The binder covered a mostly helical surface on an ACB domain-containing protein from Mycosphaerellaceae, where exposed methionine and tyrosine side chains lay among lysines and asparagines, with loops at the edges. The binder was a nanobody, and both chains are numbered sequentially. All structures and binding effects described here were computed, not measured.

Target sequence: MSAEFKKAAEDSKKLKTTPSNDQLLELYALYKVGNGEDFEKAAKPGVFDMKGKYKYNAWKKEVDEGTTADGAQQRYIALVDKLKSELGFDA

Starting nanobody: QVQLVESGGGLAKPGGSLRLSCVATGTIAGNNIMGWYRQAPGKDRELVAEIFSDGNIDYADSVKGRFTISRDDAKNAVYLQMSDLKSEDTAVYYCNIILMRTVGLRTRFSAYWGQGTRVTVSS

This is the structural model for those sequences.
Amino acid sequence: MSAEFKKAAEDSKKLKTTPSNDQLLELYALYKVGNGEDFEKAAKPGVFDMKGKYKYNAWKKEVDEGTTADGAQQRYIALVDKLKSELGFDA
Amino acid sequence: QVQLVESGGGLAKPGGSLRLSCVATGTIAGNNIMGWYRQAPGKDRELVAEIFSDGNIDYADSVKGRFTISRDDAKNAVYLQMSDLKSEDTAVYYCNIILMRTVGLRTRFSAYWGQGTRVTVSS
Repeated sequence: MSAEFKKAAEDSKKLKTTPSNDQLLELYALYKVGNGEDFEKAAKPGVFDMKGKYKYNAWKKEVDEGTTADGAQQRYIALVDKLKSELGFDA
Repeated sequence: QVQLVESGGGLAKPGGSLRLSCVATGTIAGNNIMGWYRQAPGKDRELVAEIFSDGNIDYADSVKGRFTISRDDAKNAVYLQMSDLKSEDTAVYYCNIILMRTVGLRTRFSAYWGQGTRVTVSS
């Protein structure tokens, strides 16, 4: 895990306004892949866990597309940088 | 509001086929999930298949290779093609749609269910 990826993860918690739902799902999925988490061990969401269904699907999509941990880290950093510019950031 | 109308249930013999249809009225927009669930007598409602607006599909292990879910966004419809039917497929089948929306600054999820359509598989 690169120092830049760790910093981006910290910065994502300090945005002045909330990203869109799709951006939040993308951040989640890229973090799971970038952090090296094993999708084969992910718990499937329950029948009534609607948020969980969306998160699981977002992560699965990145895995199915063959996203590497390094590629996910770079995309995560770029997305956080974009969000800092668009939404404001509390350093 | 979203209203769901299922059709296509009925009686089939083992090895037979049925096609379930579900048509939604109202606005279906954005990131959504369409699906089929079933409930057999004395059992909990279980997921059969679901299809996301991005095209990703999930099937219950018990139906993989026998059932196919599809959607037609122009018609606001979701379908379940059931093949190689078995007695254990006997249940009431429910159509379901989940919507993810932003209301103010918050994410809201809404789930809509059909009334159910009965499928009976008997020799």

At the outset, the nanobody's CDR1 reached the target's Asp22, Lys53 and Tyr54, its CDR2 met Lys44, Lys53 and Asn57, and its CDR3 lay across Asn21, Leu25, Met50, Lys51, Lys53 and Tyr54. Each mutant was compared with the parent sequence, meaning the best design up to that point. Replacements always refer to the nanobody.

I98E, in CDR3, was predicted to be neutral. Ile98 had packed against the target's Met50, Lys53 and Tyr54. Glutamate kept the Met50 contact and a backbone hydrogen bond to Tyr54, and formed a salt bridge with Lys53. The charge pair may have offset the lost packing, and the parent stayed.

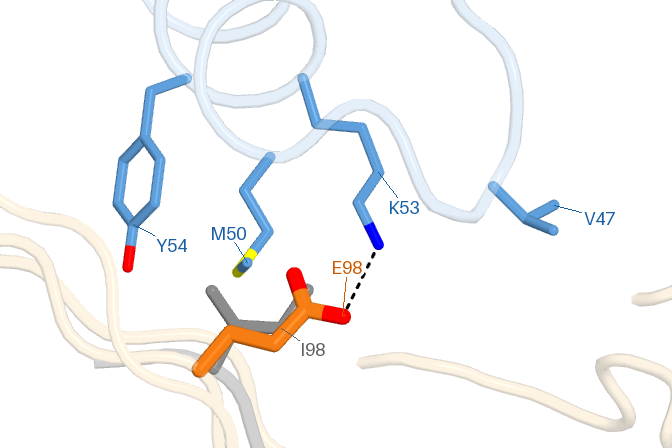
I98E is shown with the old side chain gray, the new one orange, and the target's Val47, Met50, Lys53 and Tyr54 blue. In every panel, a dashed line is a polar contact in that particular model; only those that persist from model to model count as bonds in the text.

The CDR3 mutant R101N with A111Y was predicted to bind worse. Position 101 only brushed the target's Asn21 in either form, and tyrosine at 111 lay against Met50 just as alanine had. The contacts did not explain the decline.

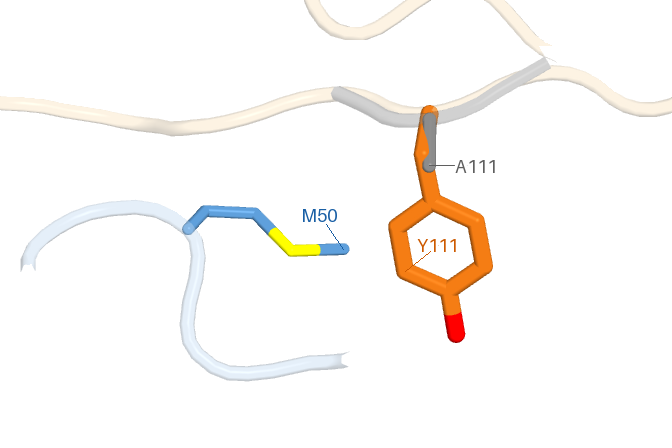
A111Y is shown beside the target's Met50.

L105G raised the predicted affinity and became the parent sequence. Neither leucine nor glycine held a steady target contact at this CDR3 position. Glycine allows backbone angles that other residues disfavor, so the loop may have settled more easily.

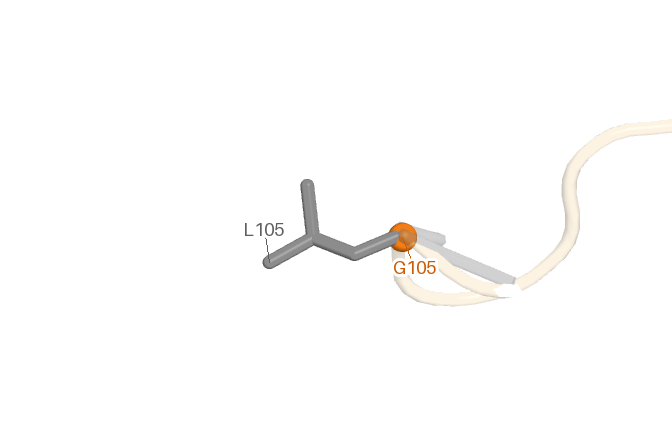
L105G is shown with no target residue close enough to draw.

F109Y left predicted binding about the same and was not kept. Both rings packed against the target's Met50, Lys51 and Tyr54, and the added hydroxyl found no evident partner.

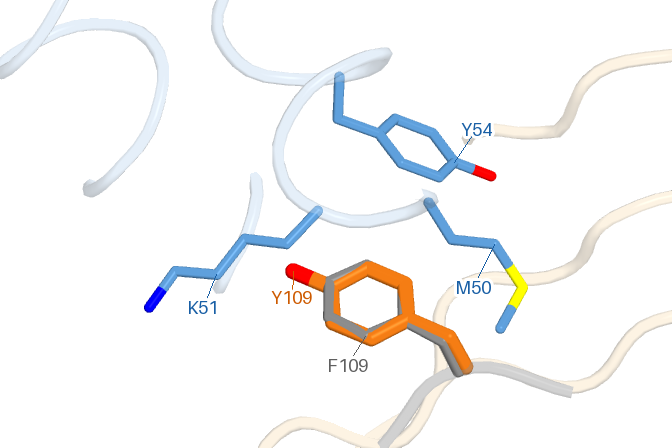
F109Y is shown with the target's Met50, Lys51 and Tyr54.

Combining N31V with F109Y made predicted binding far weaker. Since F109Y alone had been neutral, the CDR1 replacement was the likely cause. Asn31 had hydrogen-bonded to the target's Asp22 and, through its backbone, to Tyr54. Valine, which has no polar side-chain group, packed against Asn21, Asp22 and Tyr54 but made neither bond. The nanobody's Thr107 also let go of Asn21, and new hydrogen bonds elsewhere did not appear to compensate.

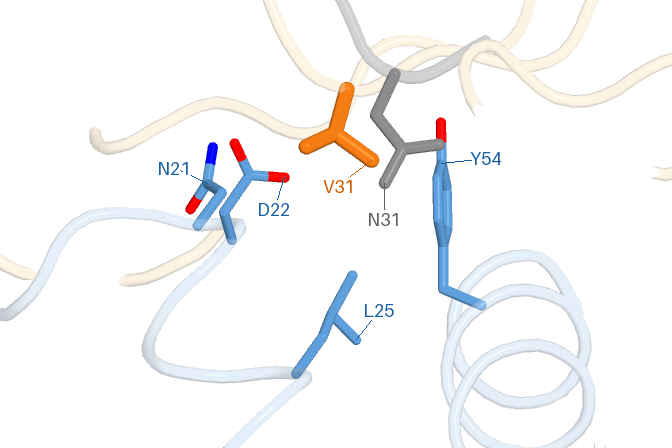
N31V is shown with the target's Asn21, Asp22, Leu25 and Tyr54.

A mutant carrying F52Y, L99E, T102S and S110D was inferior by the score. In CDR2, Tyr52 kept its packing and added a hydrogen bond to the backbone of the target's Lys53. In CDR3, however, Ser102 lost threonine's hydrogen bond to Asn21, while the new acids at 99 and 110 hardly reached the target. Framework packing against the target's Val47 and Phe48 also diminished. No single replacement could be blamed.

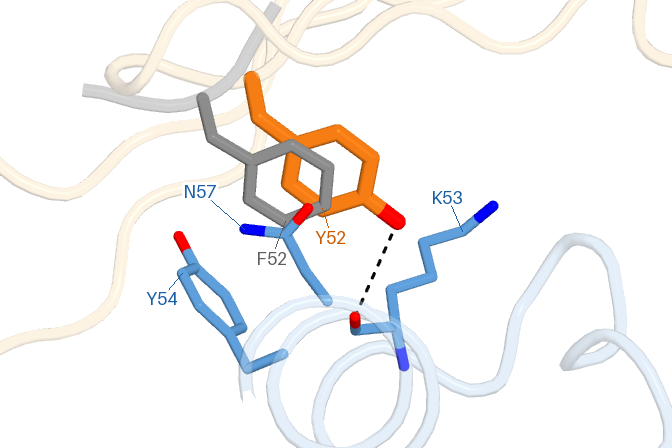
F52Y is shown with the target's Lys53, Tyr54 and Asn57.

Predicted affinity was lower with T107V. Valine has nearly the shape of threonine, with a methyl in place of the hydroxyl. It still packed against the target's Asn21 but could not hydrogen-bond to it, which suggested that this CDR3 hydroxyl was useful.

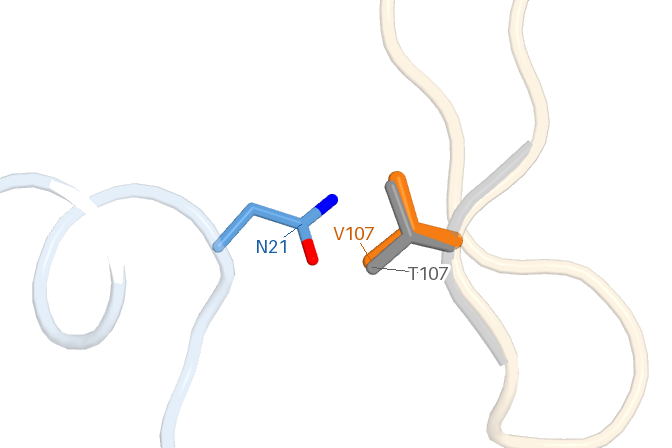
T107V is shown beside the target's Asn21.

D54H together with I98W was predicted to be strongly deleterious. The nanobody's Asp54 had hydrogen-bonded to the target's Asn57, whereas histidine rested against Lys61. Trp98 packed on Phe48 and Met50 but no longer on Lys53 or Tyr54, and the nanobody's Asn31 lost its bond to Asp22. The larger side chains may have disturbed the fit.

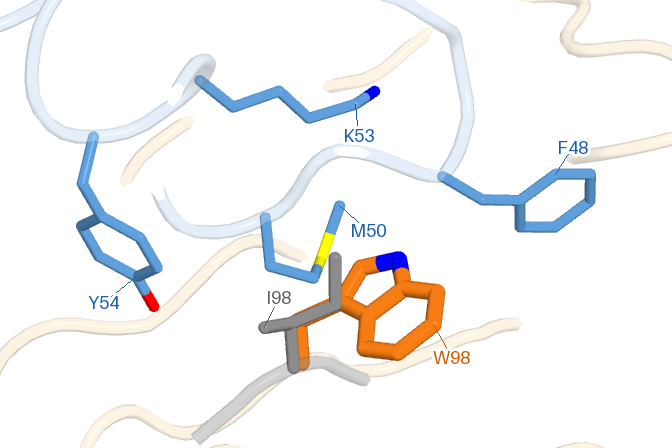
I98W is shown with the target's Phe48, Met50, Lys53 and Tyr54.

The pair N31S and D58N was predicted to bind far worse. In the parent, Asn31 bonded to the target's Asp22 and Tyr54, and Asp58 formed a salt bridge with Lys44. Serine is shorter than asparagine and D58N removes a charge, so either could have mattered, but no reliable complex emerged to inspect.

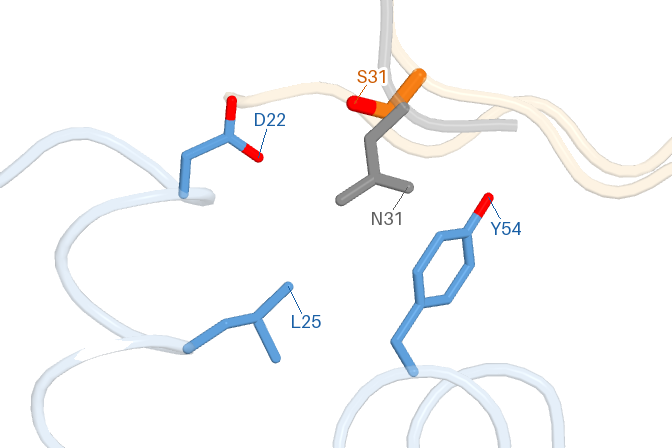
N31S is laid onto the earlier design's pose, near the target's Asp22, Leu25 and Tyr54.

F109Y with S110G was predicted to bind better, and both replacements entered the parent sequence. Tyr109 kept the ring's contacts with the target's Met50, Lys51 and Tyr54, while position 110 still only grazed Met50. Because F109Y alone had been neutral, the gain probably came from glycine or from the pairing. The contacts offered no explanation, though a more accommodating CDR3 backbone was plausible.

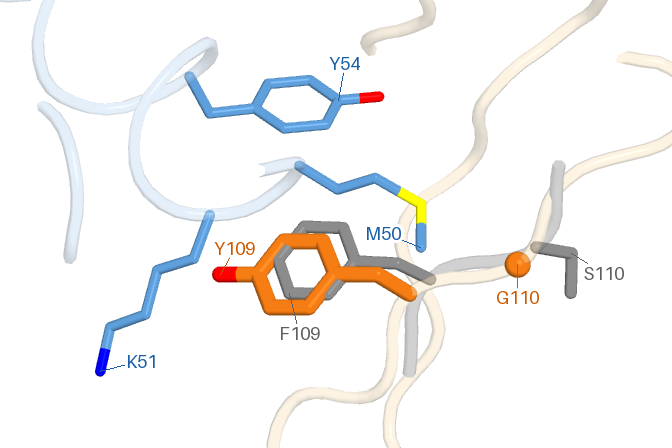
F109Y and S110G are shown with the target's Met50, Lys51 and Tyr54.

Predicted affinity was far lower for D54Y, D58Q, I98D and T107Q together. The nanobody's Tyr54 packed on the target's Asn57 and Lys61 without aspartate's hydrogen bond, and Gln58 gave up the Lys44 salt bridge. Asp98 hydrogen-bonded to the target's Tyr54 but, being shorter than glutamate, apparently could not pair with Lys53. Gln107 preserved the contacts with Asn21, while the nanobody's Asn31 lost its backbone bond. These effects could not be separated.

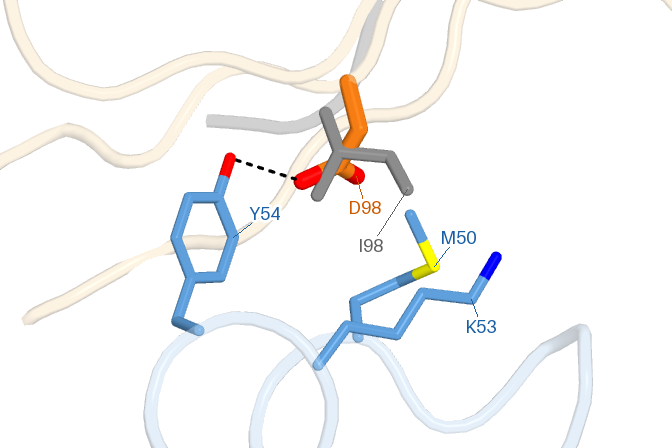
I98D is shown with the target's Met50, Lys53 and Tyr54.

The mutant with I33L, F52E, D58K and I98R was also far inferior by the score, and its placement on the target was uncertain. Ile33 and Phe52 had both packed against the target's Lys53. Arginine at 98 would bring positive charge near that lysine, and lysine at 58 would face the target's Lys44, so repulsion and lost packing were both possible causes.

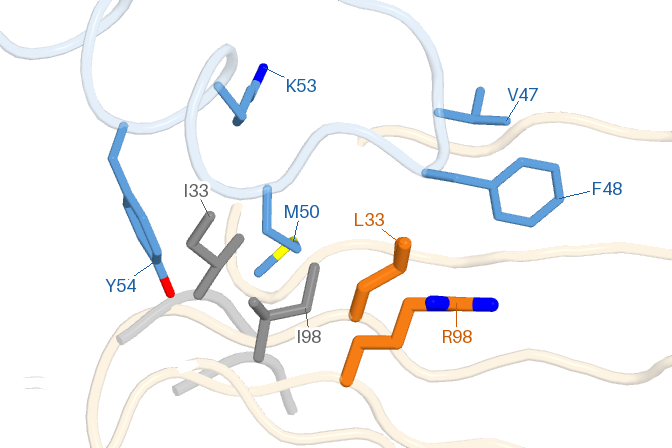
I98R and I33L are shown with the target's Val47, Phe48, Met50, Lys53 and Tyr54.

Together, G30S, D58N, I98E and R101Y were predicted to be beneficial, and all were carried forward. Glu98 again formed a salt bridge with the target's Lys53. Ser30 made no steady contact, Tyr101 only skimmed Asn21, and Asn58 lost the Lys44 salt bridge, which was evidently dispensable here. Elsewhere, the nanobody's Asn56 gained packing on Lys60, and Ala111 on Met50. I98E had been neutral in the starting design, so the credit belonged to the combination.

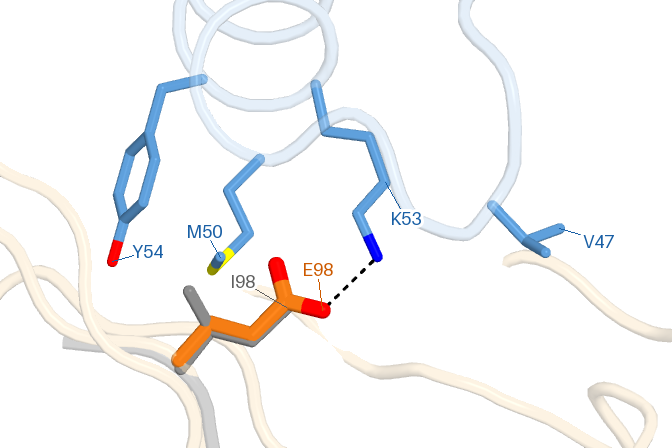
I98E is shown with the target's Val47, Met50, Lys53 and Tyr54.

With N56L, G105E, T107P and G110Y, predicted binding was far weaker, and no dependable pose was found. Leucine and proline removed the side-chain groups that had hydrogen-bonded to the target's Asn57 and Asn21, respectively. Both previously gained glycines were also replaced, including Gly105, whose backbone bonded to the target's Thr18 in this parent. Lost bonds and a stiffer CDR3 could both have contributed.

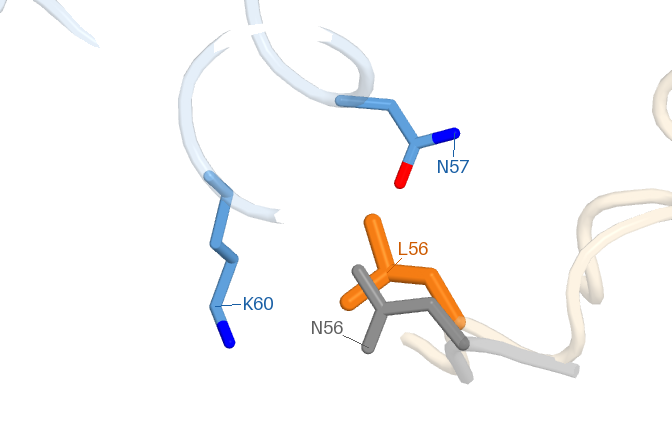
N56L is shown with the target's Asn57 and Lys60.

A mutant combining N31S, F52L, G110A and A111R was predicted to bind much worse. Ser31 kept the backbone bond to the target's Tyr54 but lost Asp22, and Leu52 lost the packing on Lys53. Ala110 remained peripheral. Arg111 bonded to the backbone of the target's Val47 but placed its positive charge close to Lys53. The nanobody shifted, shedding framework contacts with Val47 and Phe48. Although not isolated, N31S had now appeared in both this and another poorly scoring mutant.

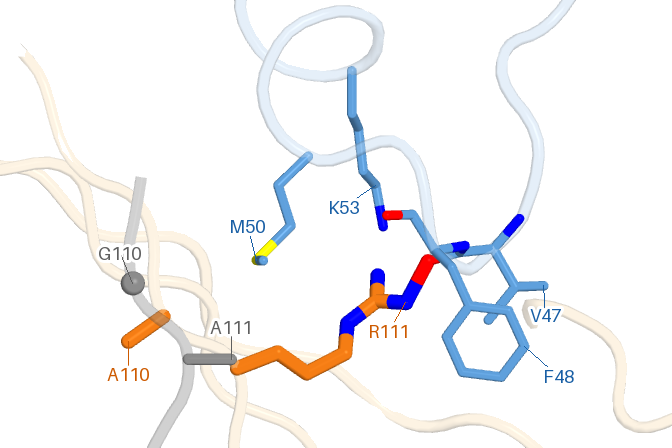
A111R and G110A are shown with the target's Val47, Phe48, Met50 and Lys53.

T107Q with Y109V lowered predicted affinity sharply and left the binding geometry unresolved. Glutamine at 107 had kept the target's Asn21 engaged in an earlier model, so suspicion fell more on valine, which is probably too small to span Met50, Lys51 and Tyr54 as a ring did. Neither replacement was tried alone.

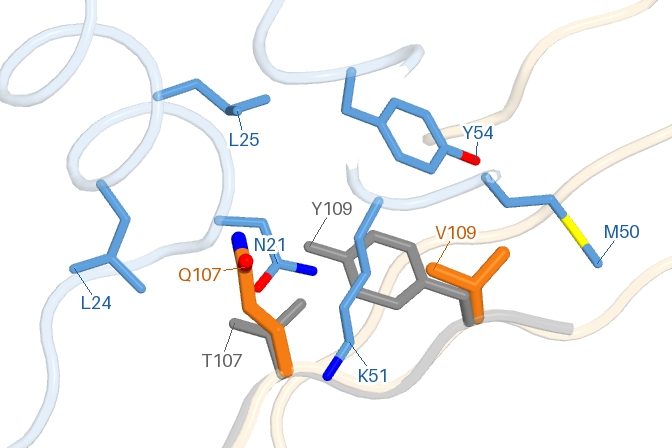
Y109V and T107Q are shown with the target's Asn21, Leu24, Leu25, Met50, Lys51 and Tyr54.

Y101W was predicted to be neutral and was not adopted. Tyrosine had scarcely touched the target's Asn21, and tryptophan bonded to it through the nanobody's backbone, with no evident benefit from the larger ring.

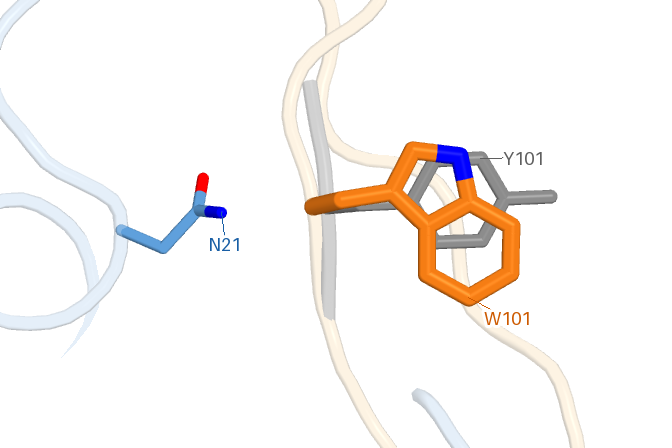
Y101W is shown beside the target's Asn21.

The best design overall carried G30S, D58N, I98E, R101Y, L105G, F109Y and S110G. It was predicted to bind far better than the starting nanobody, and its interface was modelled with confidence.

Final nanobody: QVQLVESGGGLAKPGGSLRLSCVATGTIASNNIMGWYRQAPGKDRELVAEIFSDGNINYADSVKGRFTISRDDAKNAVYLQMSDLKSEDTAVYYCNIELMYTVGGRTRYGAYWGQGTRVTVSS

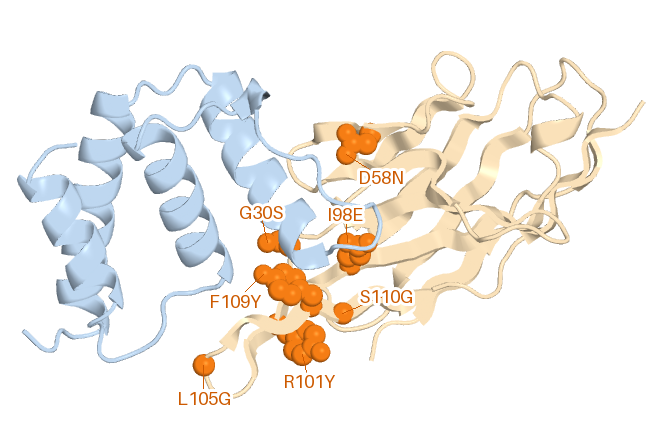
The whole final complex is shown with the target pale blue, the binder pale orange, and side chains that differ from the start as orange spheres.

The predictions favored a binder that covered the target's Met50, Lys53 and Tyr54, using an aromatic ring at 109 along with Ile33, Phe52, Met100 and a small Ala111. Acidic Glu50 and Glu98 paired with Lys53, although isoleucine had served about as well at 98 in the starting design. Around this center, the favored side chains were polar: Asn31 for the target's Asp22, Thr102 and Thr107 for Asn21, and Asp54 and Asn56 for Asn57. The framework's Tyr37, Leu47 and Trp113 covered the target's Val47 and Phe48, and glycines at 105 and 110 appeared to suit CDR3.

The predictions argued most directly against valine in place of the hydrogen-bonding residues at 31 and 107. With less certainty, since these replacements came in groups, they also disfavored positive charge near the target's Lys53, bulky side chains at the binder's positions 54, 98 and 111, and loss of the ring at 52 or 109.